A proline flanked by two lysines marks a loop in the target, a VPS9 domain-containing protein from Bacillales. The site also takes in a second loop and helices bearing glutamates and tyrosines. The binder is an antibody Fv.

Target sequence: MLVEEAKKRIEYLQEYIRMIENYTPTTMEEEAVYLYVQLESVTKVVQELNKKGYRIGNRKLTTVDVSNIIRAKPKDEMHELAKRMFTKNRKRGSRYW

Starting Fv: VH: QVQLQESGPGLVKPSETLSLTCTVSGFSIIFAFLHWVRQAPGKGLEWLGVIYSARNRNYNTPFTSRLTISVDTSKNQFSLKLSSVTAADTAVYYCARLRNQGLAHWGQGTLVTVSS VL: EIVLTQSPDFQSVTPKEKVTITCRASQSVGTDLHWYQQKPDQSPKLLIKHASILQSGIPSRFSGSGSGTDFTLTINSLEAEDAATYYCQQDYSEPYTFGQGTKLEIK

This is the structural model for those sequences.
Amino acid sequence: MLVEEAKKRIEYLQEYIRMIENYTPTTMEEEAVYLYVQLESVTKVVQELNKKGYRIGNRKLTTVDVSNIIRAKPKDEMHELAKRMFTKNRKRGSRYW
Amino acid sequence: QVQLQESGPGLVKPSETLSLTCTVSGFSIIFAFLHWVRQAPGKGLEWLGVIYSARNRNYNTPFTSRLTISVDTSKNQFSLKLSSVTAADTAVYYCARLRNQGLAHWGQGTLVTVSS
Amino acid sequence: EIVLTQSPDFQSVTPKEKVTITCRASQSVGTDLHWYQQKPDQSPKLLIKHASILQSGIPSRFSGSGSGTDFTLTINSLEAEDAATYYCQQDYSEPYTFGQGTKLEIK
Repeated sequence: MLVEEAKKRIEYLQEYIRMIENYTPTTMEEEAVYLYVQLESVTKVVQELNKKGYRIGNRKLTTVDVSNIIRAKPKDEMHELAKRMFTKNRKRGSRYW
Repeated sequence: QVQLQESGPGLVKPSETLSLTCTVSGFSIIFAFLHWVRQAPGKGLEWLGVIYSARNRNYNTPFTSRLTISVDTSKNQFSLKLSSVTAADTAVYYCARLRNQGLAHWGQGTLVTVSS
Repeated sequence: EIVLTQSPDFQSVTPKEKVTITCRASQSVGTDLHWYQQKPDQSPKLLIKHASILQSGIPSRFSGSGSGTDFTLTINSLEAEDAATYYCQQDYSEPYTFGQGTKLEIK
């Protein structure tokens, strides 16, 4: 690997980290995509959202609700990242990319 | 510290192409949602379009045939081209960044006048 | 496209008074409605996102409410520095649209 290529990869990873650390979710949908980027499991995201008291009307969220949130047209950088990860994870099992 | 700054010619002749660049710093353009908004003198704000993930574009309906938004990730810049301009395209042009829904960061704006 | 209609277009207001600005959407936007302040010769500034979430650095005299089609921006105890034009904006569906603006002036 060339040094210049290595520097570009480092810059990308640094920006990736900054994006995640500086993201402050304020809605259920923002929380869902933020949690998915970190947990990479729709089931775990559902559990965390319900634990925090999020509901759809009077019912708990399901994996379908969270999957639909992630697959929707992205509204911000975190949503776009979550959607890319979700698409790759369905194609490659649990592997990140 | 997030900064966006518009640059380009302040005067454009009718029927020609308006071309602007937004230079950004304090964040990486790779993941960003980047917007162009304009404001005719004495008028309100008009959304022109968005580019995100350096490749996905959506334009406001009246501009779909005339507008191109593009990005140069190596320069941390994105650009606007609006073809076939008329006096109705005279406005202050803003670039803006979306952050957690809502346009949280704006450039200073640049006036473009369309005149013979 | 979703049309946002603000009311009033213009208001002259005495300092310390409460100001209410409304924004009505032509169809439901849920809570995907944001408020901006623009002072003369300045860029717009995000005040409130998602109908009611006050942005960091914005004074607590500003608040927002509403969902669906009817939204309100409230300034409790207006200050001289609040003289500006205020815009609502929806990003529920593309194309994103702005209200026509409400200009506030100080008496």

All structures here are computed models of the complex, and all binding outcomes are predictions drawn from them, not measurements. Binder residues are marked VH or VL, and unmarked residues belong to the target. Numbering is sequential along each chain and follows no antibody scheme. The parent sequence is the best design at the time of each trial.

## Trial 1: CDR-H1 and CDR-L3

Predicted binding strength for VH F31V/VL E94Q is lower than for the parent sequence. The edits shrink an aromatic side chain and neutralize an acid. Neither design has a reliably modeled position on the target, so contacts cannot explain the loss.

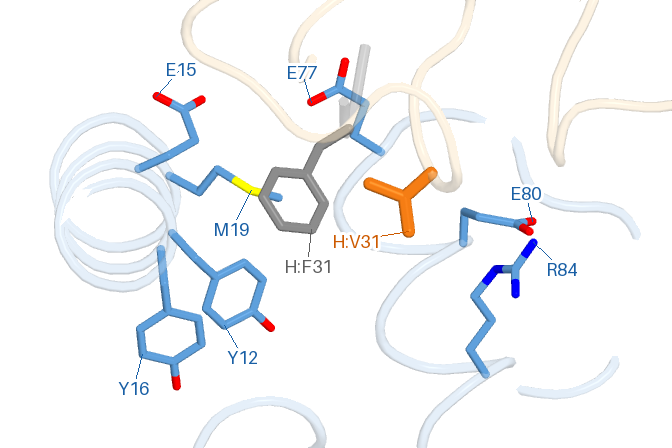
VH F31V with target residues including Tyr12, Glu15, Tyr16 and Met19; in close-ups the old side chain is gray, the new one orange and target residues blue. Here and below, any dashes link polar atoms that lie close in one sampled model; the text follows the consensus of the predictions, so the two can differ.

## Trial 2: A ring becomes an amide

In a word, the prediction for VH F33Q is worse. Glutamine puts a flexible, polar group in place of a flat, nonpolar face in CDR-H1. Lost packing is a plausible cause, but the placement of both designs is uncertain.

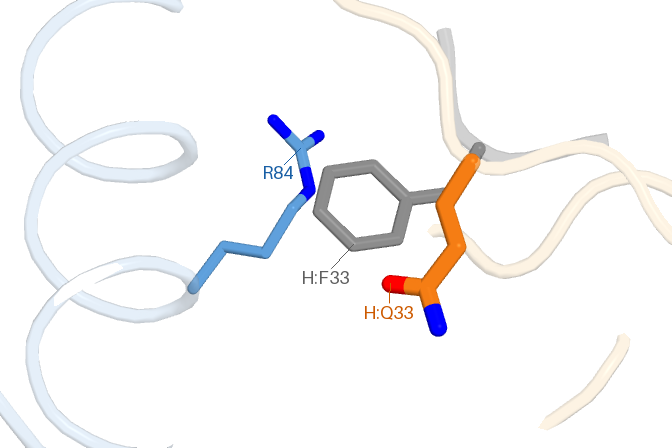
VH F33Q with Arg84, the old binder laid onto the new pose.

## Trial 3: Tryptophan in CDR-H3

Against the target, the VH N100W form is predicted to perform worse than the parent sequence. A small hydrogen-bonding amide becomes a bulky ring system, but there is no dependable complex to show why that hurts. The starting Fv remains the parent sequence.

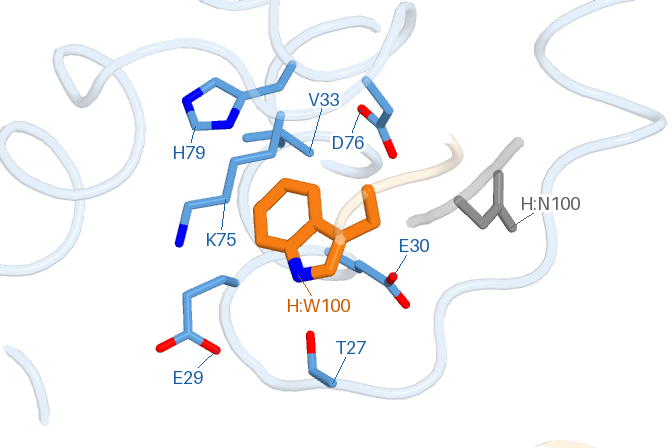
VH N100W with target residues including Glu30, Lys75, Asp76 and His79.

## Trial 4: CDR-H2 and CDR-L3

What VH Y52R/VL E94L does to predicted binding is strengthen it greatly. The previously unsettled Fv now takes a defined position, with VH Arg52 forming a salt bridge to Glu80. VL Leu94 has no consistent contact at this stage.

Arginine offers this helical glutamate a positive charge that tyrosine lacks, and removing the VL acid may also help at a site rich in carboxylates. The contributions cannot be separated, and both edits are carried forward.

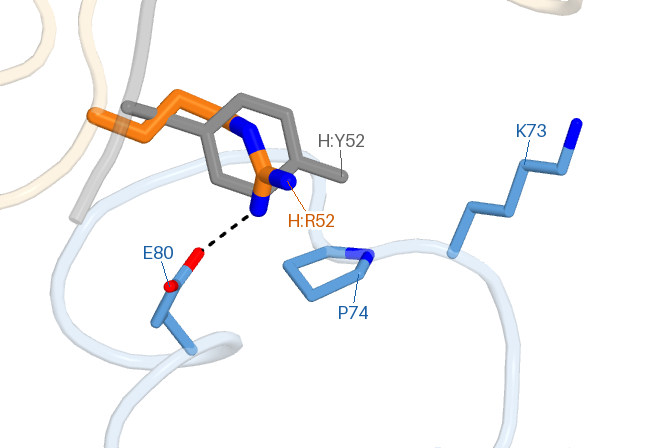
VH Y52R with Lys73, Pro74 and Glu80.

## Trial 5: Position 53 in each chain

Set against the parent sequence, VH S53K/VL I53S is far inferior in computed binding. Beforehand, VH Ser53 in CDR-H2 grazes Glu80, and VL Ile53 in CDR-L2 rests against Thr26. Afterward, the Fv cannot be placed with confidence. Lysine may be too long for the serine's space, the lost nonpolar contact may matter, or both.

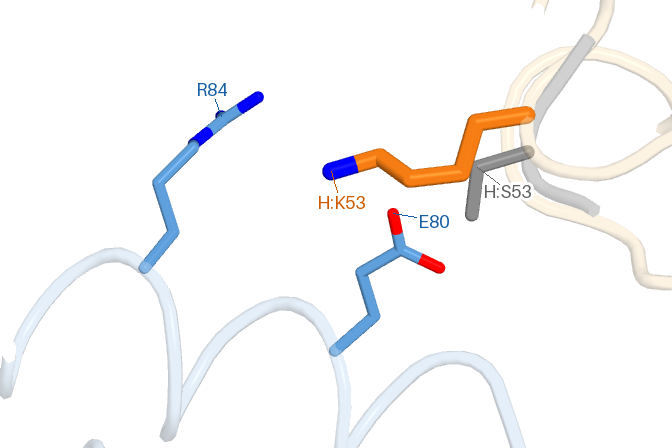
VH S53K with Glu80 and Arg84.

## Trial 6: Two bases made neutral

Modeled binding for VH R55Q/VL K49S seems weaker than for the parent sequence. In CDR-H2, VH Gln55 replaces a close approach between positive charges with a hydrogen bond to Arg84. In the framework, VL Lys49 packs and hydrogen-bonds with Thr26 and pairs with Glu30, while serine keeps none of this.

CDR-H3 also rearranges, gaining contacts with Thr26, Glu30 and Glu77 and losing others with Tyr23, Thr24 and Lys75. The missing lysine is a likely cost, though it is not tested alone.

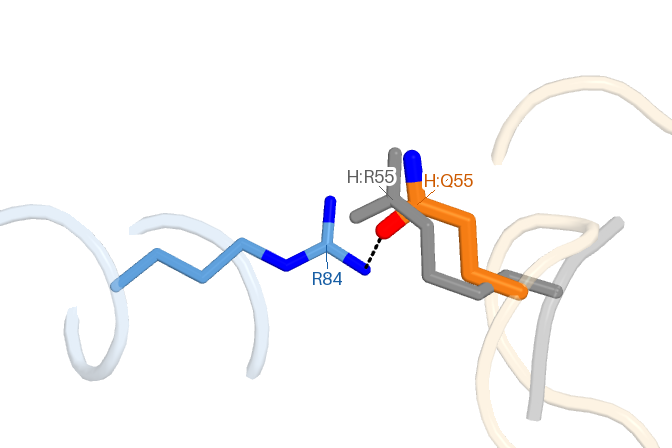
VH R55Q with Arg84.

## Trial 7: Conservative exchanges

The forecast for VH R99K/VL I53L is, in a word, neutral. VH Lys99 lacks the arginine's hydrogen bond to the Asn22 backbone. VL Leu53 only brushes Thr26 and Thr27, whereas isoleucine sits against Thr26, and VL Lys49 also stops packing there. These contacts appear to be worth little, and the parent sequence stays.

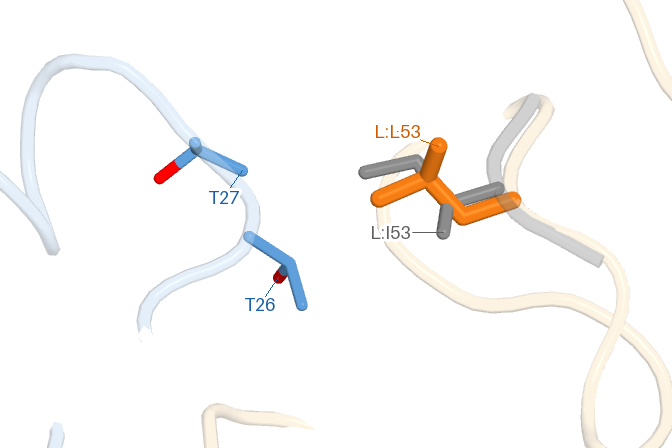
VL I53L with Thr26 and Thr27.

## Trial 8: Two amides become charged

The VH N58D/VH Q101R form is expected to bind the target better than the parent sequence does. VH Asn58 in CDR-H2 has no regular partner, while aspartate makes a salt bridge to Lys73. In CDR-H3, VH Arg101 packs against Lys75 as glutamine does, despite their like charges.

VL Tyr92 gains a backbone hydrogen bond to Lys75, while the VH Arg99 bond to Asn22 and the VL Lys49 packing at Thr26 lapse. The new ion pair is a reasonable explanation, although neither edit is isolated here. Both join the parent sequence.

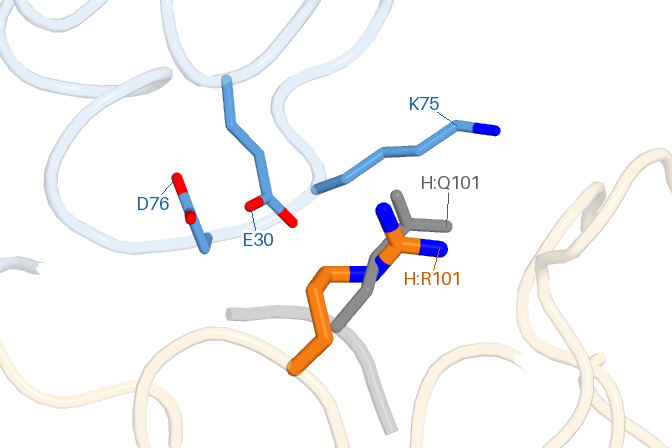
VH Q101R with Glu30, Lys75 and Asp76.

## Trial 9: Two asparagines

The computed effect of VH N56G/VH N100D is to weaken binding. Glycine gives up the hydrogen bond from VH Asn56 to Glu80. VH Asp100 still lies against Tyr23 but loses the asparagine's bond to the Thr24 backbone, probably because a carboxylate cannot donate a hydrogen. Either loss could contribute.

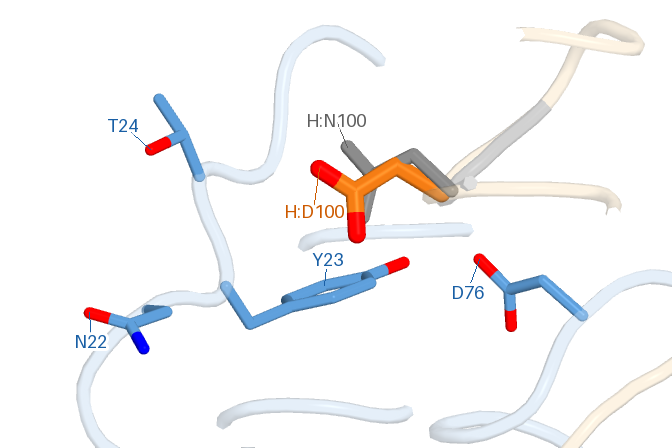
VH N100D with Asn22, Tyr23, Thr24 and Asp76.

## Trial 10: CDR-H3 and CDR-L3

Compared with the parent sequence, VH R99H/VL Y92M is about equal in predicted binding. VH Arg99 only skims Asn22, whereas histidine packs there and hydrogen-bonds to its backbone and to Glu77. VL Met92 loses the backbone bond that tyrosine makes to Lys75.

Neighboring binder residues add contacts with Glu30, Asp76 and Glu77, yet the richer interface brings no clear gain. Neither edit is kept.

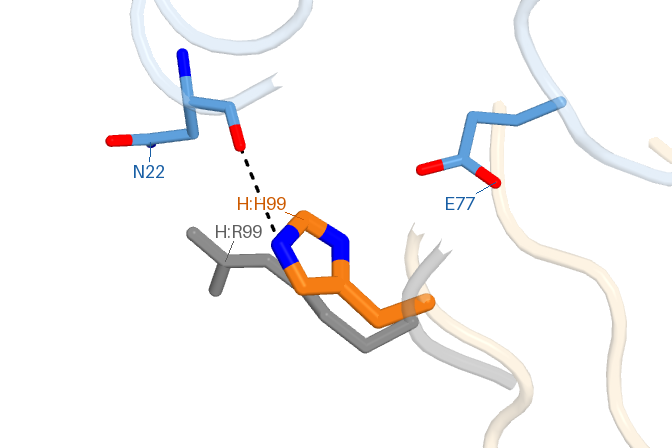
VH R99H with Asn22 and Glu77.

## Trial 11: Charge reversal in CDR-H2

Predicted binding strength for VH R55E seems level with the parent sequence. Glutamate turns a like-charge encounter with Arg84 into a salt bridge, so the contacts alone would suggest a gain. Perhaps the cost of stripping water from the pair offsets its attraction. VH Arg55 stays.

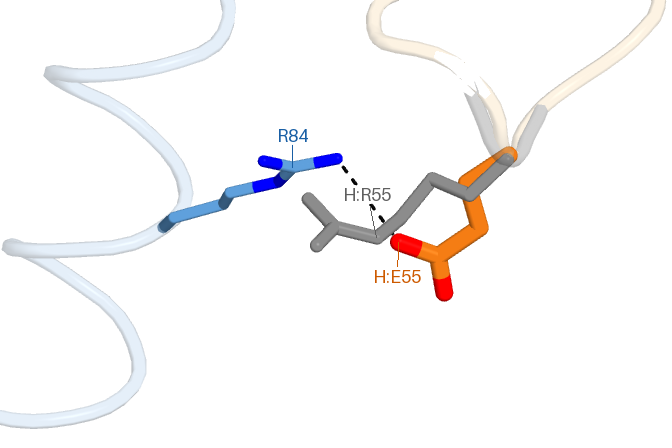
VH R55E with Arg84.

## Trial 12: Glutamine in CDR-H3

One word sums up the prediction for VH L98Q: better. Leucine lies against the charged Asp76, whereas glutamine hydrogen-bonds to the Lys75 backbone. VH Asn100 also changes partners, leaving Tyr23 and Thr24 to bond with Asp76 and, through its own backbone, with Glu77.

An amide seems to suit this polar loop better than a hydrocarbon does. The edit enters the parent sequence.

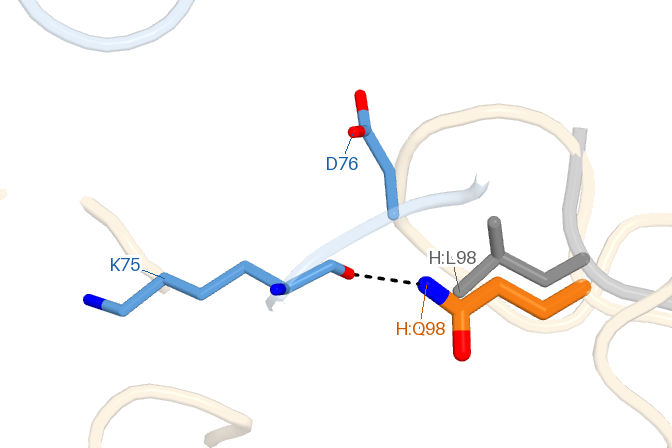
VH L98Q with Lys75 and Asp76.

## Trial 13: Lysine and leucine

In the models, the VH R52K/VH Q98L form performs far worse against the target than the parent sequence. VH Lys52 loses the arginine's packing and salt bridge at Glu80, and VH Asn56 lets go of that residue, though the VH Ala54 backbone gains a bond to it. VH Leu98 trades the Lys75 bond for packing at Asp76, and VH Asn100 returns to Tyr23 and Thr24.

Undoing the previous edit presumably explains part of the drop. Its size suggests that lysine is also a poor substitute for arginine's broad guanidinium group.

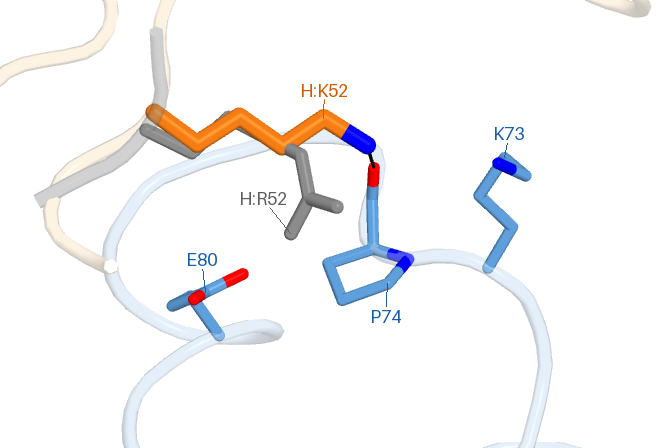
VH R52K with Lys73, Pro74 and Glu80.

## Trial 14: Adjacent threonines

What VH N100T/VH R101T does to modeled binding is weaken it sharply. In the parent sequence, VH Asn100 bonds with Glu30, Asp76 and Glu77, and VH Arg101 lies against Lys75. The variant has no trustworthy placement. Short, branched threonines may fail to reach these partners or may reshape CDR-H3.

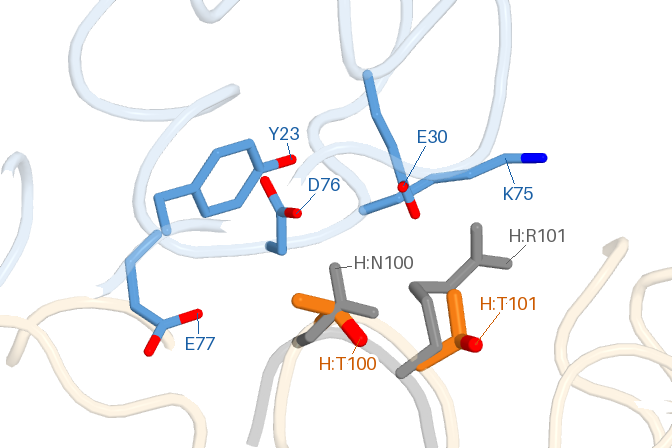
VH N100T/VH R101T with Tyr23, Glu30, Lys75, Asp76 and Glu77.

## Trial 15: An acid in each chain

Set beside the parent sequence, VH R99D/VL Q55E is inferior in predicted binding. VH Asp99 loses the arginine's glancing contact with Glu77, and VL position 55 in CDR-L2 has no stable partner either way.

The VH Asn100 backbone bond to Glu77 disappears, while contacts form elsewhere with Glu30 and Thr26. These mixed changes give no clear cause, though added negative charge may be unwelcome near the target's acids.

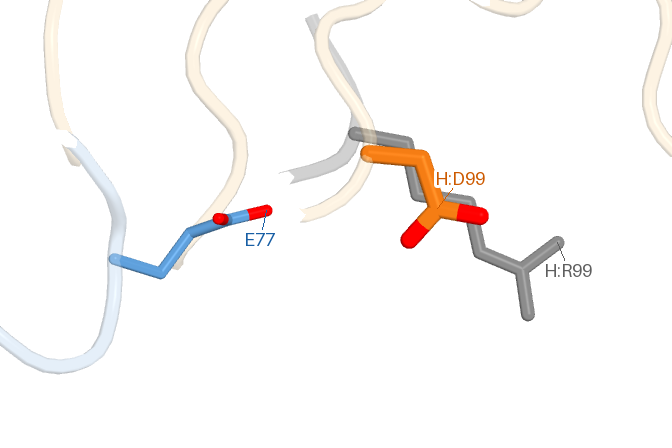
VH R99D with Glu77.

## Trial 16: Amide to acid in CDR-H2

For VH N56D, the computed verdict is neutral. A hydrogen bond to Glu80 becomes a close approach of negative charges, and VH Arg52 loses its salt bridge there. New contacts may compensate: VH Arg52 packs against Lys73, the VH Ala54 backbone bonds to Glu80, and VH Arg101 pairs with Glu30. The edit is not adopted.

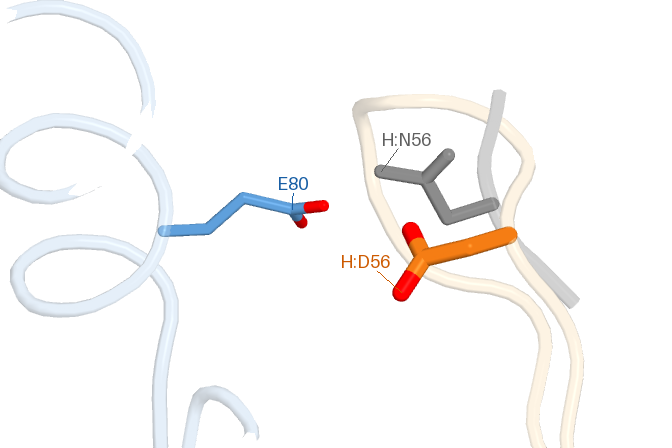
VH N56D with Glu80.

## Trial 17: Asparagine in CDR-H3

The VH R101N form is predicted to perform far worse than the parent sequence. Arginine packs against Lys75, but with asparagine the complex is no longer well defined. Glutamine also packs there in earlier designs, and the threonine variant likewise lacks a settled position, so reach may matter more than charge.

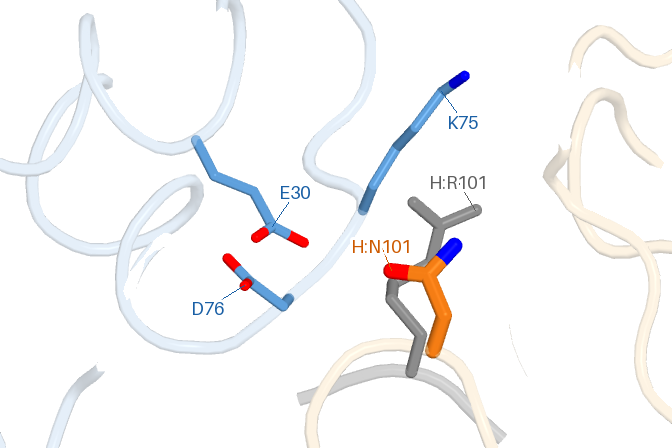
VH R101N with Glu30, Lys75 and Asp76, the variant laid onto the earlier design's pose.

## Trial 18: Tyrosine in CDR-H2

The expected effect of VH D58Y is to weaken binding greatly. The salt bridge to Lys73 dwindles to a faint touch, and VH Asn100 loses its bond to Glu30. New contacts with Pro74, Tyr23 and Thr26 do not make up for this, nor does relief of the like-charge approach between VH Arg52 and Lys73. The result supports a role for the aspartate's charge, though tyrosine's bulk may add to the cost.

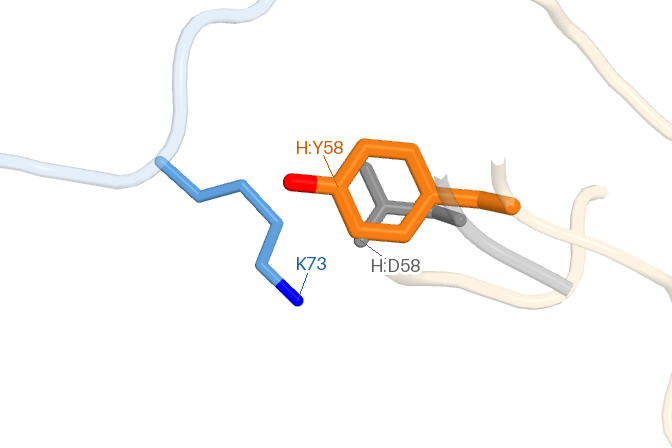
VH D58Y with Lys73.

## What the target asks of a binder

The best design overall comes from trial 12. It carries VH Y52R/VH N58D/VH L98Q/VH Q101R/VL E94L, has a confidently modeled interface, and is predicted to bind far better than the starting Fv.

Final Fv: VH: QVQLQESGPGLVKPSETLSLTCTVSGFSIIFAFLHWVRQAPGKGLEWLGVIRSARNRDYNTPFTSRLTISVDTSKNQFSLKLSSVTAADTAVYYCARQRNRGLAHWGQGTLVTVSS VL: EIVLTQSPDFQSVTPKEKVTITCRASQSVGTDLHWYQQKPDQSPKLLIKHASILQSGIPSRFSGSGSGTDFTLTINSLEAEDAATYYCQQDYSLPYTFGQGTKLEIK

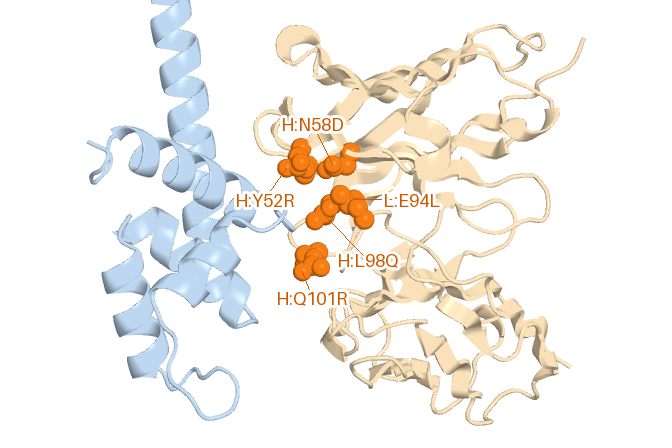
The whole final complex, with the target pale blue, the binder pale orange and side chains that differ from the start as orange spheres.

The predictions favor a binder centered on the stretch from Lys73 to Glu80. That means arginine at VH 52 for Glu80, aspartate at VH 58 for Lys73, glutamine at VH 98 for the Lys75 backbone, asparagine at VH 100 among the acids, and a long side chain at VH 101 against Lys75. In the final model, VL Asp32 also pairs with Lys75, and VL Leu94 rests on Lys73.

They also favor keeping the aromatic rings of CDR-H1. VH Phe33 covers Pro74 through Glu77 along with Glu80, while VH Phe31, edited only in combination, meets Tyr12, Glu15, Tyr16 and Met19.

VH 55 and VH 56 tolerate an acid, and VH 99 accepts lysine or histidine, all without predicted gain. The models discourage short side chains at VH 101 and tyrosine at VH 58. On the less certain evidence of paired edits, they also discourage lysine at VH 52 or VH 53, acids at VH 99 or VH 100, and removal of VL Lys49.